The target is a DUF3768 domain-containing protein from an unclassified Caulobacter, possibly a single domain of it. The binder is a nanobody, numbered sequentially along its chain.

Target sequence: MALTRRVAAVAQLNDEHRAYPGPGWVLSAGVEALGAERRAAITLAVKAYDAFGVDADPIGERSFGAFEAAGCRLVWVIEYYDLNYQHGSLNPGDPRVTRRLLKVMLAEEYRPGVRR

Starting nanobody: QVQLQESGGGLVQAGGSLRLSCAASGSISSNYPMGWYRQAPGKEREFVAGIVPGGGTGYADSVKGRFTISRDNAKNTVYLQMNSLKPEDTAVYYCAVVSPDSIGGNLFSVSNAAYWGQGTQVTVSS

Here is the predicted structure of the unmutated complex.
């Protein structure tokens, strides 16, 4: 099925991006303020995240996770941008036209669908 | 406290080059997206170039191919190399830290900038 193959390609790229912290990762102001030790623990927890299931990841893209680490309630999210970071990617399964940013933030900082 | 200081502006003839620097001080880490913006008299401030952690870059269409953004993490400094300058590039140029908390949309929109520098004037004469 073409749709299933596209979702699998997106999920594989998201797994690859999450596996290598640093390039294309952005920590929120709240996470940055926690200090180096707690930030490192949070980074490892994002890298190790595996709580994907039908309820948590119904589309199967593995682009989001809510978790607890270092005494904080947190989320991570992968956003798909065009090559200039000005629009969403037209094809998140194609890295030639997609820039990924993985954002890690405190759960209280996460406001999906609201732009500030 | 976050502090940004732009330098490198000045007067240059059309076709010339300038290199702008933005030195970040205080608690800013290399984990923040950063951008260059400009504002010509009587116009709204607009995006010019941006850089994300890990080195990915983006450019406004009007400067693509002529301007290059780069970052030196050891110096906590972002640069804008401006080549083939045109009179239309005349503006005050601002460095900004982009809010890491923003979700979706245009990453480098003016509304996503959390901290601004004081600006440096670039004037391109014909």
């Amino acid at each position: 099925m073409a749709l299933t193959r596209r979702v699998a390609a997106v999920a594989q790229l998201n797994d690859e991006h999450r596996a290598y912290p640093g390039p294309g990762w952005v920590l929120s102001a709240g996470v940055e303020a926690l200090g180096a030790e707690r930030r490192a623990a949070i980074t490892l927890a994002v890298k190790a995240y595996d709580a994907f299931g039908v309820d948590a990841d119904p589309i199967g893209e593995r682009s989001f996770g809510a978790f607890e680490a270092a005494g904080c309630r947190l989320v991570w999210v992968i956003e798909y941008y065009d090559l200039n970071y000005q629009h969403g990617s037209l094809n998140p399964g194609d890295p030639r036209v997609t820039r990924r940013l993985l954002k890690v933030m405190l759960a209280e900082e996460y406001r999906p669908g609201v732009r500030r | 406290q976050v502090q940004l200081q732009e330098s490198g502006g000045g007067l240059v003839q059309a076709g010339g080059s300038l290199r702008l620097s933005c030195a970040a001080s205080g608690s800013i880490s290399s984990n923040y997206p950063m951008g260059w913006y400009r504002q010509a008299p009587g116009k709204e401030r607009e995006f010019v170039a941006g850089i994300v952690p890990g080195g990915g870059t983006g450019y406004a269409d009007s400067v693509k191919g002529r301007f290059t953004i780069s970052r030196d993490n050891a110096k906590n400094t972002v640069y804008l190399q401006m080549n083939s300058l045109k009179p239309e590039d005349t503006a005050v140029y601002y460095c900004a830290v982009v809010s890491p908390d923003s979700i979706g949309g245009n990453l480098f929109s003016v509304s996503n900038a959390a901290y601004w520098g004081q600006g440096t004037q670039v004037t391109v004469s014909s």

The site spans target strands bearing Val26, Glu79, Tyr81, Leu101 and Lys103, a loop bearing Asn84, Tyr85 and Gln86, and helical Glu32 and Glu109. All structures and binding effects are computed by structure prediction, and none is measured.

## Round 1

G54Y, S102T and I103F are combined. Binder Gly54 grazes target Pro23 and Gly24, Ser102 hydrogen-bonds to the target's Lys103 through backbone, and Ile103 rests against target Glu79 and Met105.

The predicted effect is weaker binding. No reliable pose emerges; all three replacements add bulk, but none can be singled out.

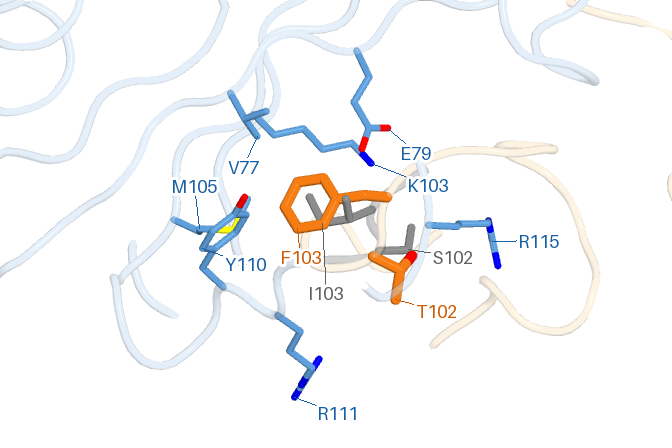
I103F and S102T near target Glu79, Lys103 and Met105, with old side chains gray, new ones orange and target residues blue. Throughout, dashed lines are the polar contacts of just the one model drawn; the text goes by what most predictions agree on, which may be fewer bonds.

## Round 2

T57P, G58A and I103V come next. Binder Thr57 has a backbone hydrogen bond to target Arg99, Gly58 skims the target's Leu83 to Tyr85, and Ile103 meets its Glu79 and Met105.

In the prediction, this variant performs about like the best design so far and is not kept. Pro57 retains the bond, Gly56 adds another to Arg99, and Ala58 contacts target Asn84. Val103 makes only faint contact, and framework Phe47 leaves target Gln86, so gains and losses may cancel.

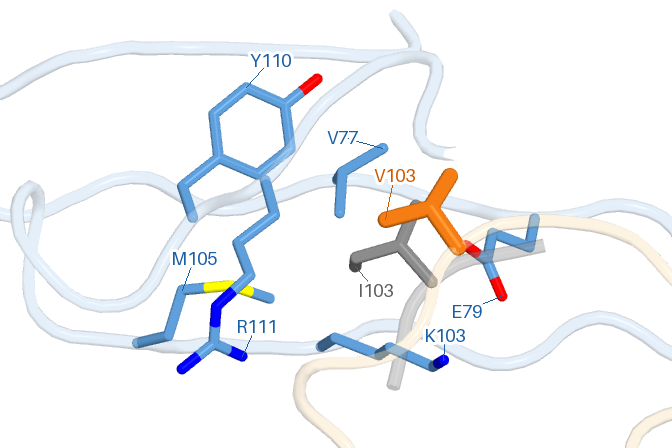
I103V near target Glu79, Met105 and Arg111.

## Round 3

T57A shortens the binder residue bonded to target Arg99, while D101Q neutralizes an aspartate close to target Glu109.

With these mutations, the nanobody is expected to bind about equally well, and neither is retained. Ala57 keeps the backbone bond, suggesting that the threonine side chain is dispensable. Gln101 only brushes Glu109, and removing the like charge brings no evident benefit.

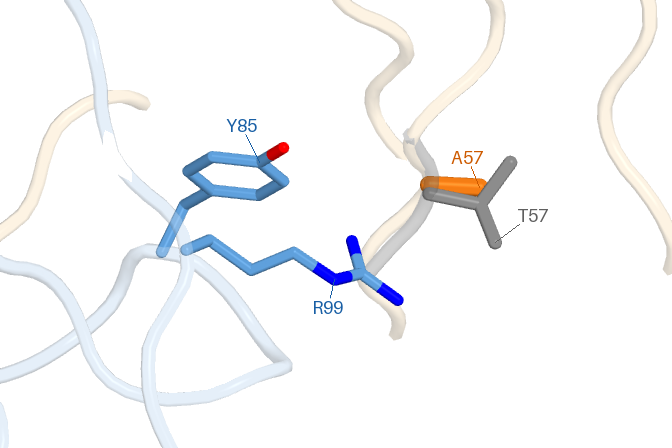
T57A near target Tyr85 and Arg99.

## Round 4

D101F alone replaces the binder aspartate beside target Glu109 with an aromatic ring.

It leaves the nanobody a weaker predicted binder, with no dependable placement. Since glutamine appears tolerated, the ring's bulk or hydrophobicity is a likelier cause than the lost charge.

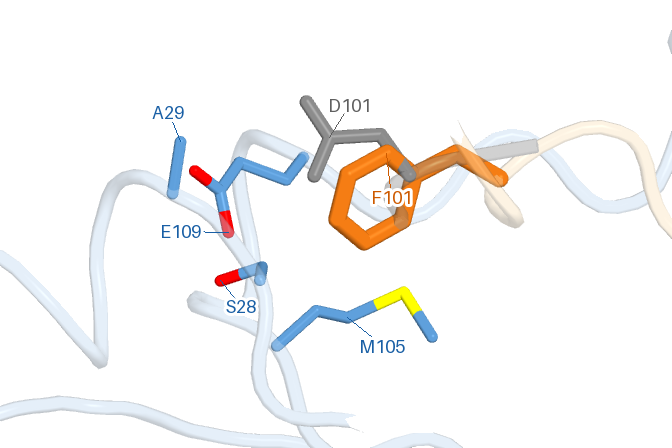
D101F near target Ser28, Met105 and Glu109.

## Round 5

Y59L, N106D and S111Y are applied together. Binder Tyr59 makes backbone hydrogen bonds with target Asn84 and Gln86, Asn106 lies against that glutamine, and Ser111 grazes target Arg116.

The complex is predicted to form less readily. Its geometry is uncertain, so contacts cannot explain the loss.

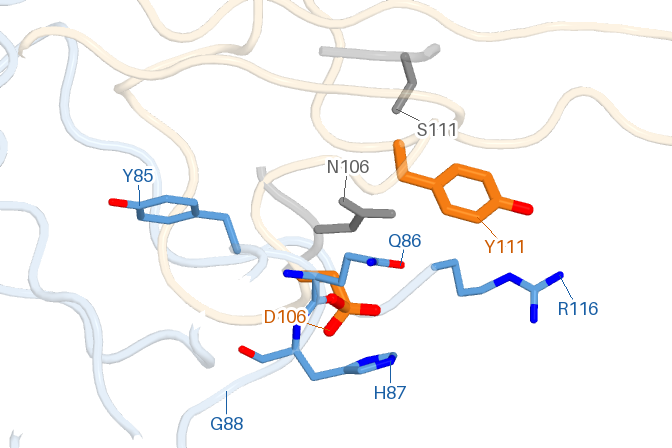
N106D and S111Y near target Gln86, His87 and Arg116.

## Round 6

L107M changes a binder leucine that nestles among target Tyr81, Tyr85 and Leu101 and shares a backbone hydrogen bond with Tyr85.

Computed binding shows a loss relative to the best design so far, and no trustworthy pose. Methionine is also hydrophobic, so this cluster probably favors leucine's compact, branched shape.

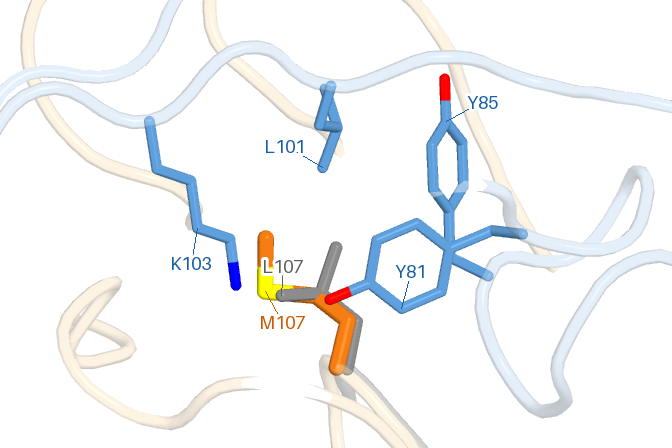
L107M among target Tyr81, Tyr85 and Leu101.

## Round 7

G104P is paired with N112F. The backbone of binder Gly104 hydrogen-bonds to target Glu79, and Asn112 lightly touches target Arg116.

The likely effect, as modelled, is weaker binding, with the pose unresolved. Proline lacks an amide hydrogen to donate to Glu79, a plausible cause, although N112F may contribute.

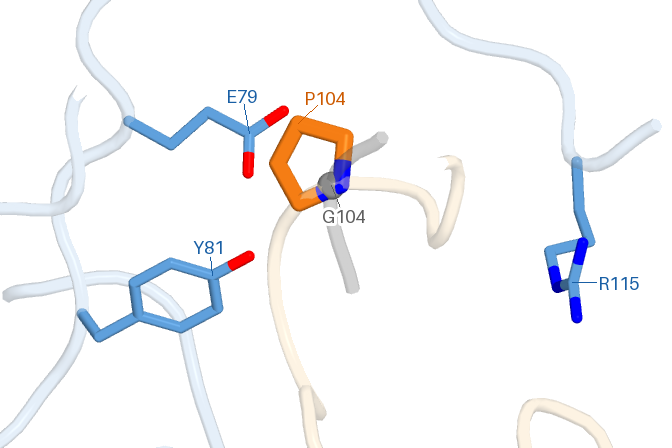
G104P near target Glu79, Tyr81 and Arg115.

## Round 8

P53V accompanies F108M. Binder Pro53 shares a backbone hydrogen bond with target Gly24 and leans on Val26, while binder Phe108 lies against target Tyr85.

The variant is predicted to fall far short of the best design so far and cannot be placed reliably. Losing proline's rigidity, the aromatic contact, or both could be responsible.

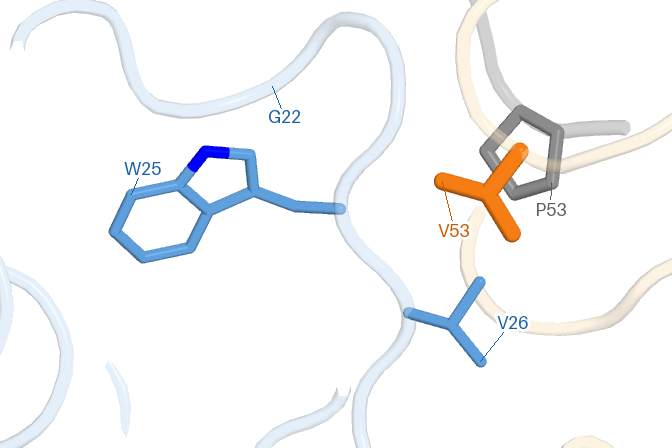
P53V, laid onto the earlier design's pose, near target Gly22, Trp25 and Val26.

## Round 9

L107I and S111D alter the binder leucine among target Tyr81, Tyr85 and Leu101 and the serine at the edge of target Arg116.

If both are made, the nanobody is expected to bind worse. No clear pose results. Isoleucine branches closer to the backbone, so the loss fits a preference for leucine's shape, but S111D is not excluded.

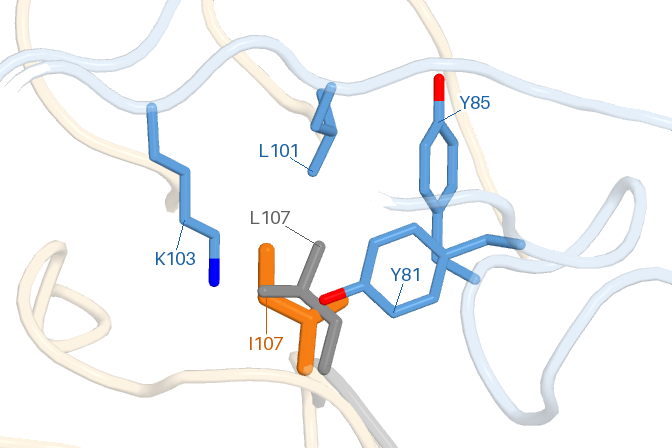
L107I among target Tyr81, Tyr85 and Leu101.

## Round 10

V52I, N106Q and F108M all border one target loop. Binder Val52 contacts target Tyr85 and Leu101, Asn106 contacts Gln86, and Phe108 contacts Tyr85.

Together they leave a weaker predicted binder of uncertain orientation. This surface may be too closely fitted for even conservative changes.

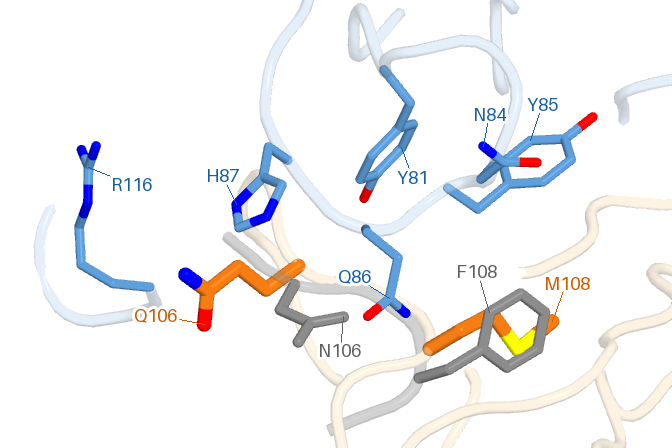
N106Q and F108M near target Asn84, Tyr85 and Gln86.

## Round 11

G54N and G58Y add side chains to two binder glycines, which skim target Pro23 and Gly24 and target Leu83 to Tyr85, respectively.

The modelled complex forms less readily and has no settled geometry. Either position may lack room or need glycine's backbone freedom.

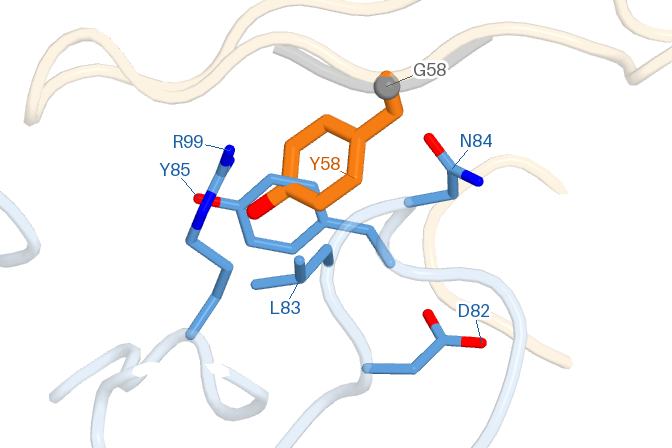
G58Y, laid onto the earlier design's pose, near target Leu83, Asn84 and Tyr85.

## Round 12

G58H, S102Y and G105E are combined. Binder Gly58 borders the target's Asn84 loop, Ser102 bonds to target Lys103, and Gly105 brushes target Tyr81, Gln86 and Arg115.

The result for predicted binding is a large loss, without a credible pose. Three small residues grow at once, making crowding a reasonable guess.

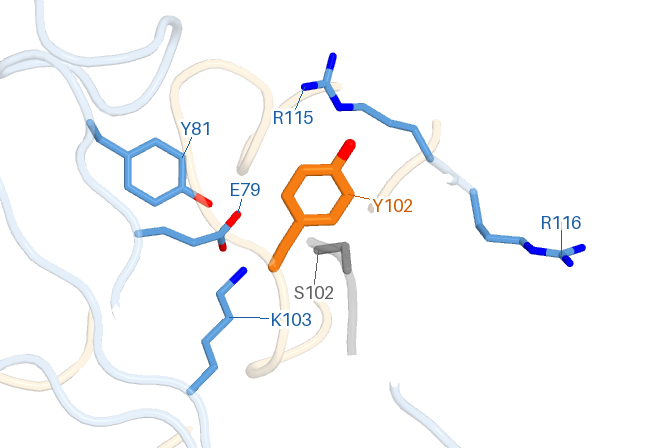
S102Y, laid onto the earlier design's pose, near target Glu79, Tyr81 and Lys103.

## Round 13

G56L, Y59R and D101E are introduced. Binder Gly56 grazes target Tyr85 and Arg99, Tyr59 bonds through backbone to target Asn84 and Gln86, and Asp101 sits near target Glu109.

The predicted effect is much stronger binding, and this becomes the best design so far. Leu56 lies against Tyr85 and Arg99, and Arg59 preserves the backbone bonds. Glu101 reaches target Ser28 while remaining near the like-charged Glu109, and binder Pro100 gains a backbone bond to target Lys103 as its Ser28 contact loosens. Added contact may outweigh repulsion, but the individual contributions are unknown.

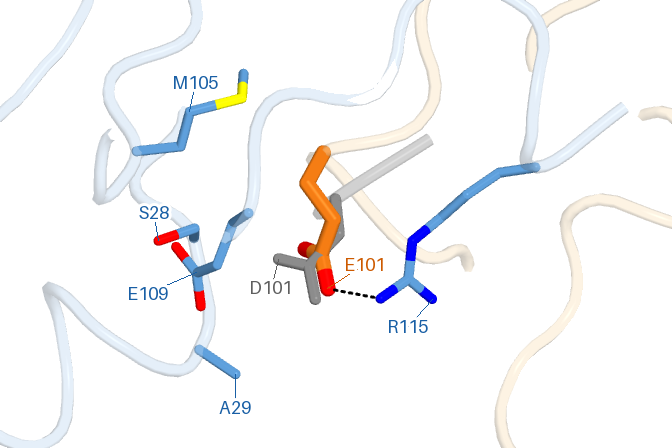
D101E near target Ser28, Met105 and Glu109.

## Round 14

Y32M replaces a CDR1 tyrosine that rests against target Ala29 and Glu32.

The variant outperforms the best design so far in the prediction and is carried forward. Met32 keeps the Ala29 contact, binder Ile28 now meets target Glu32, and binder Asn31 gains contact and a backbone hydrogen bond with target Leu27. The slimmer side chain probably lets CDR1 settle closer.

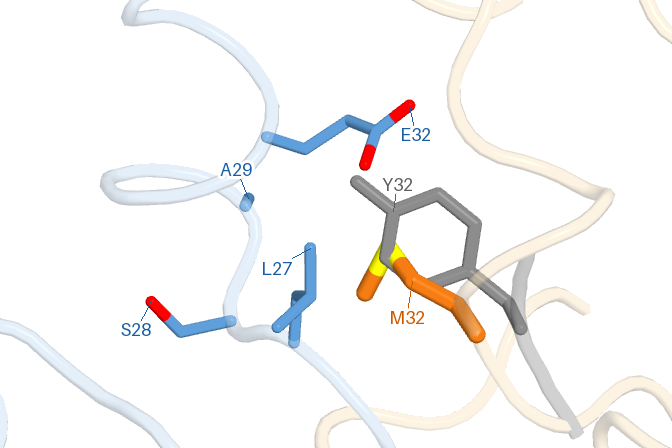
Y32M near target Leu27, Ala29 and Glu32.

## Round 15

I28R and F108M change the binder residues touching target Glu32 and Tyr85, respectively.

With both made, the nanobody is expected to bind far worse. No reliable pose shows whether arginine reaches the glutamate. Every variant containing F108M has lost ground, which implicates the missing ring, although that mutation is never tested alone.

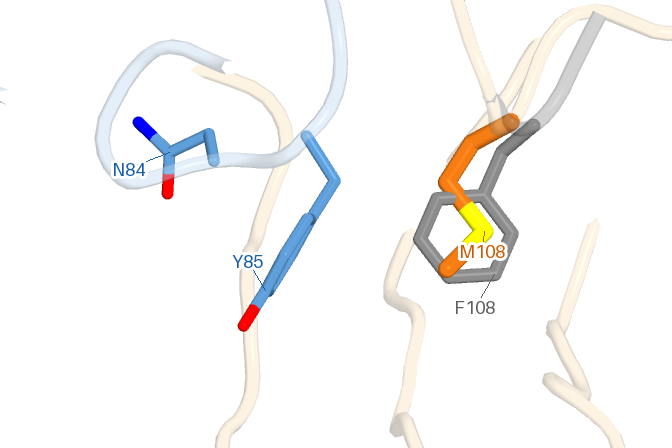
F108M near target Asn84 and Tyr85.

## Round 16

G58V alone modifies the binder glycine that skims target Leu83, Asn84 and Tyr85.

It leaves a much weaker predicted binder that cannot be confidently positioned. Alanine appears tolerated, whereas variants with valine, histidine or tyrosine all lose, suggesting room for little more than a methyl group.

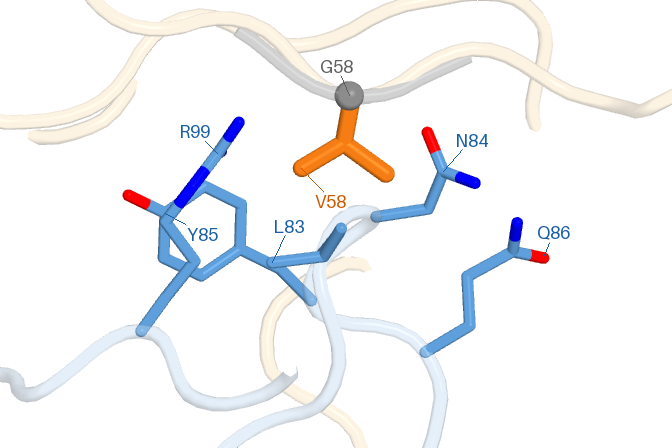
G58V, laid onto the earlier design's pose, near target Leu83, Asn84 and Tyr85.

## Round 17

L56G restores glycine where binder Leu56 contacts target Tyr85 and Arg99. P100I replaces a proline that touches target Val26, Ser28 and Lys103 and has a backbone bond to the last.

The complex is predicted to form more readily, and both mutations are kept. Ile100 retains those interactions and adds target Leu27, while Gly56 only grazes Tyr85. Binder Ser29 now hydrogen-bonds to target Glu32, and Met32 touches it as Ile28 withdraws. Isoleucine may cover the strand better, though the two mutations are not separated; Leu56 is evidently not essential.

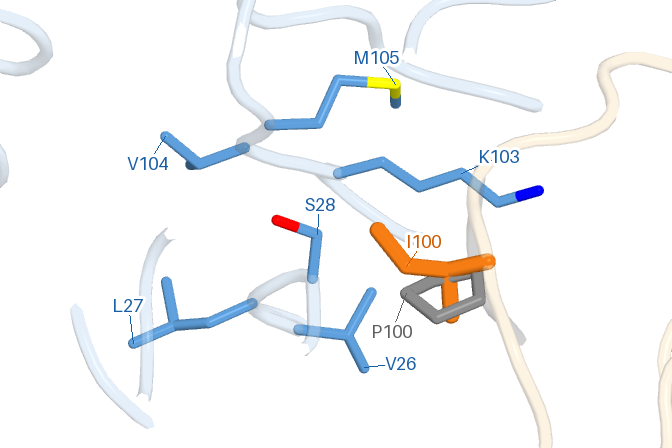
P100I near target Val26, Leu27, Ser28 and Lys103.

## What the predictions favor

The best design overall carries Y32M, Y59R, P100I and D101E. It has a confidently modelled interface and is predicted to bind far better than the starting nanobody.

Final nanobody: QVQLQESGGGLVQAGGSLRLSCAASGSISSNMPMGWYRQAPGKEREFVAGIVPGGGTGRADSVKGRFTISRDNAKNTVYLQMNSLKPEDTAVYYCAVVSIESIGGNLFSVSNAAYWGQGTQVTVSS

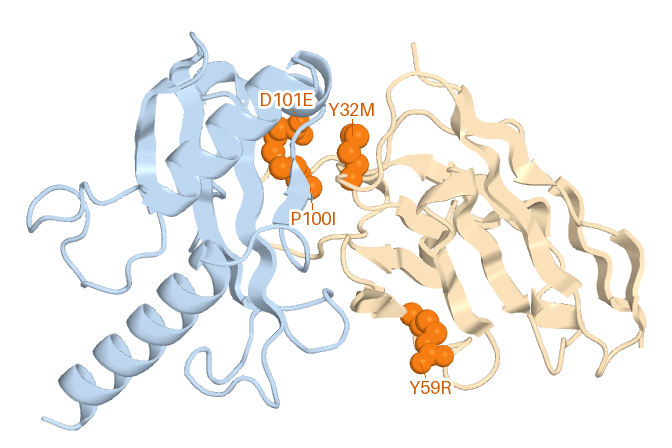
The final complex, with the target pale blue, the binder pale orange and side chains that differ from the start as orange spheres.

The predictions favor hydrophobic cover of the target's Tyr81, Tyr85 and Leu101 cluster by binder Leu107, supported by Val52 and probably the ring of Phe108. Target Val26 is covered by binder Pro33, Pro53 and Ile100. Near target Ala29 and Glu32, methionine at binder position 32 is preferred to tyrosine, with polar Ser29 and Asn31 bonding to the glutamate.

Backbone hydrogen bonds from binder positions 31, 53, 59, 100 to 104 and 107 carry much of the remaining interface. Position 101 appears to suit a flexible polar side chain, even glutamate beside target Glu109, and Arg59 accompanies the large predicted gain.

The clearest changes to avoid are valine or larger residues at binder position 58, phenylalanine at 101 and methionine at 107. Combined mutations also argue, less firmly, against replacing Phe108 or Pro53, enlarging Gly54 or Ser102, and placing proline at 104.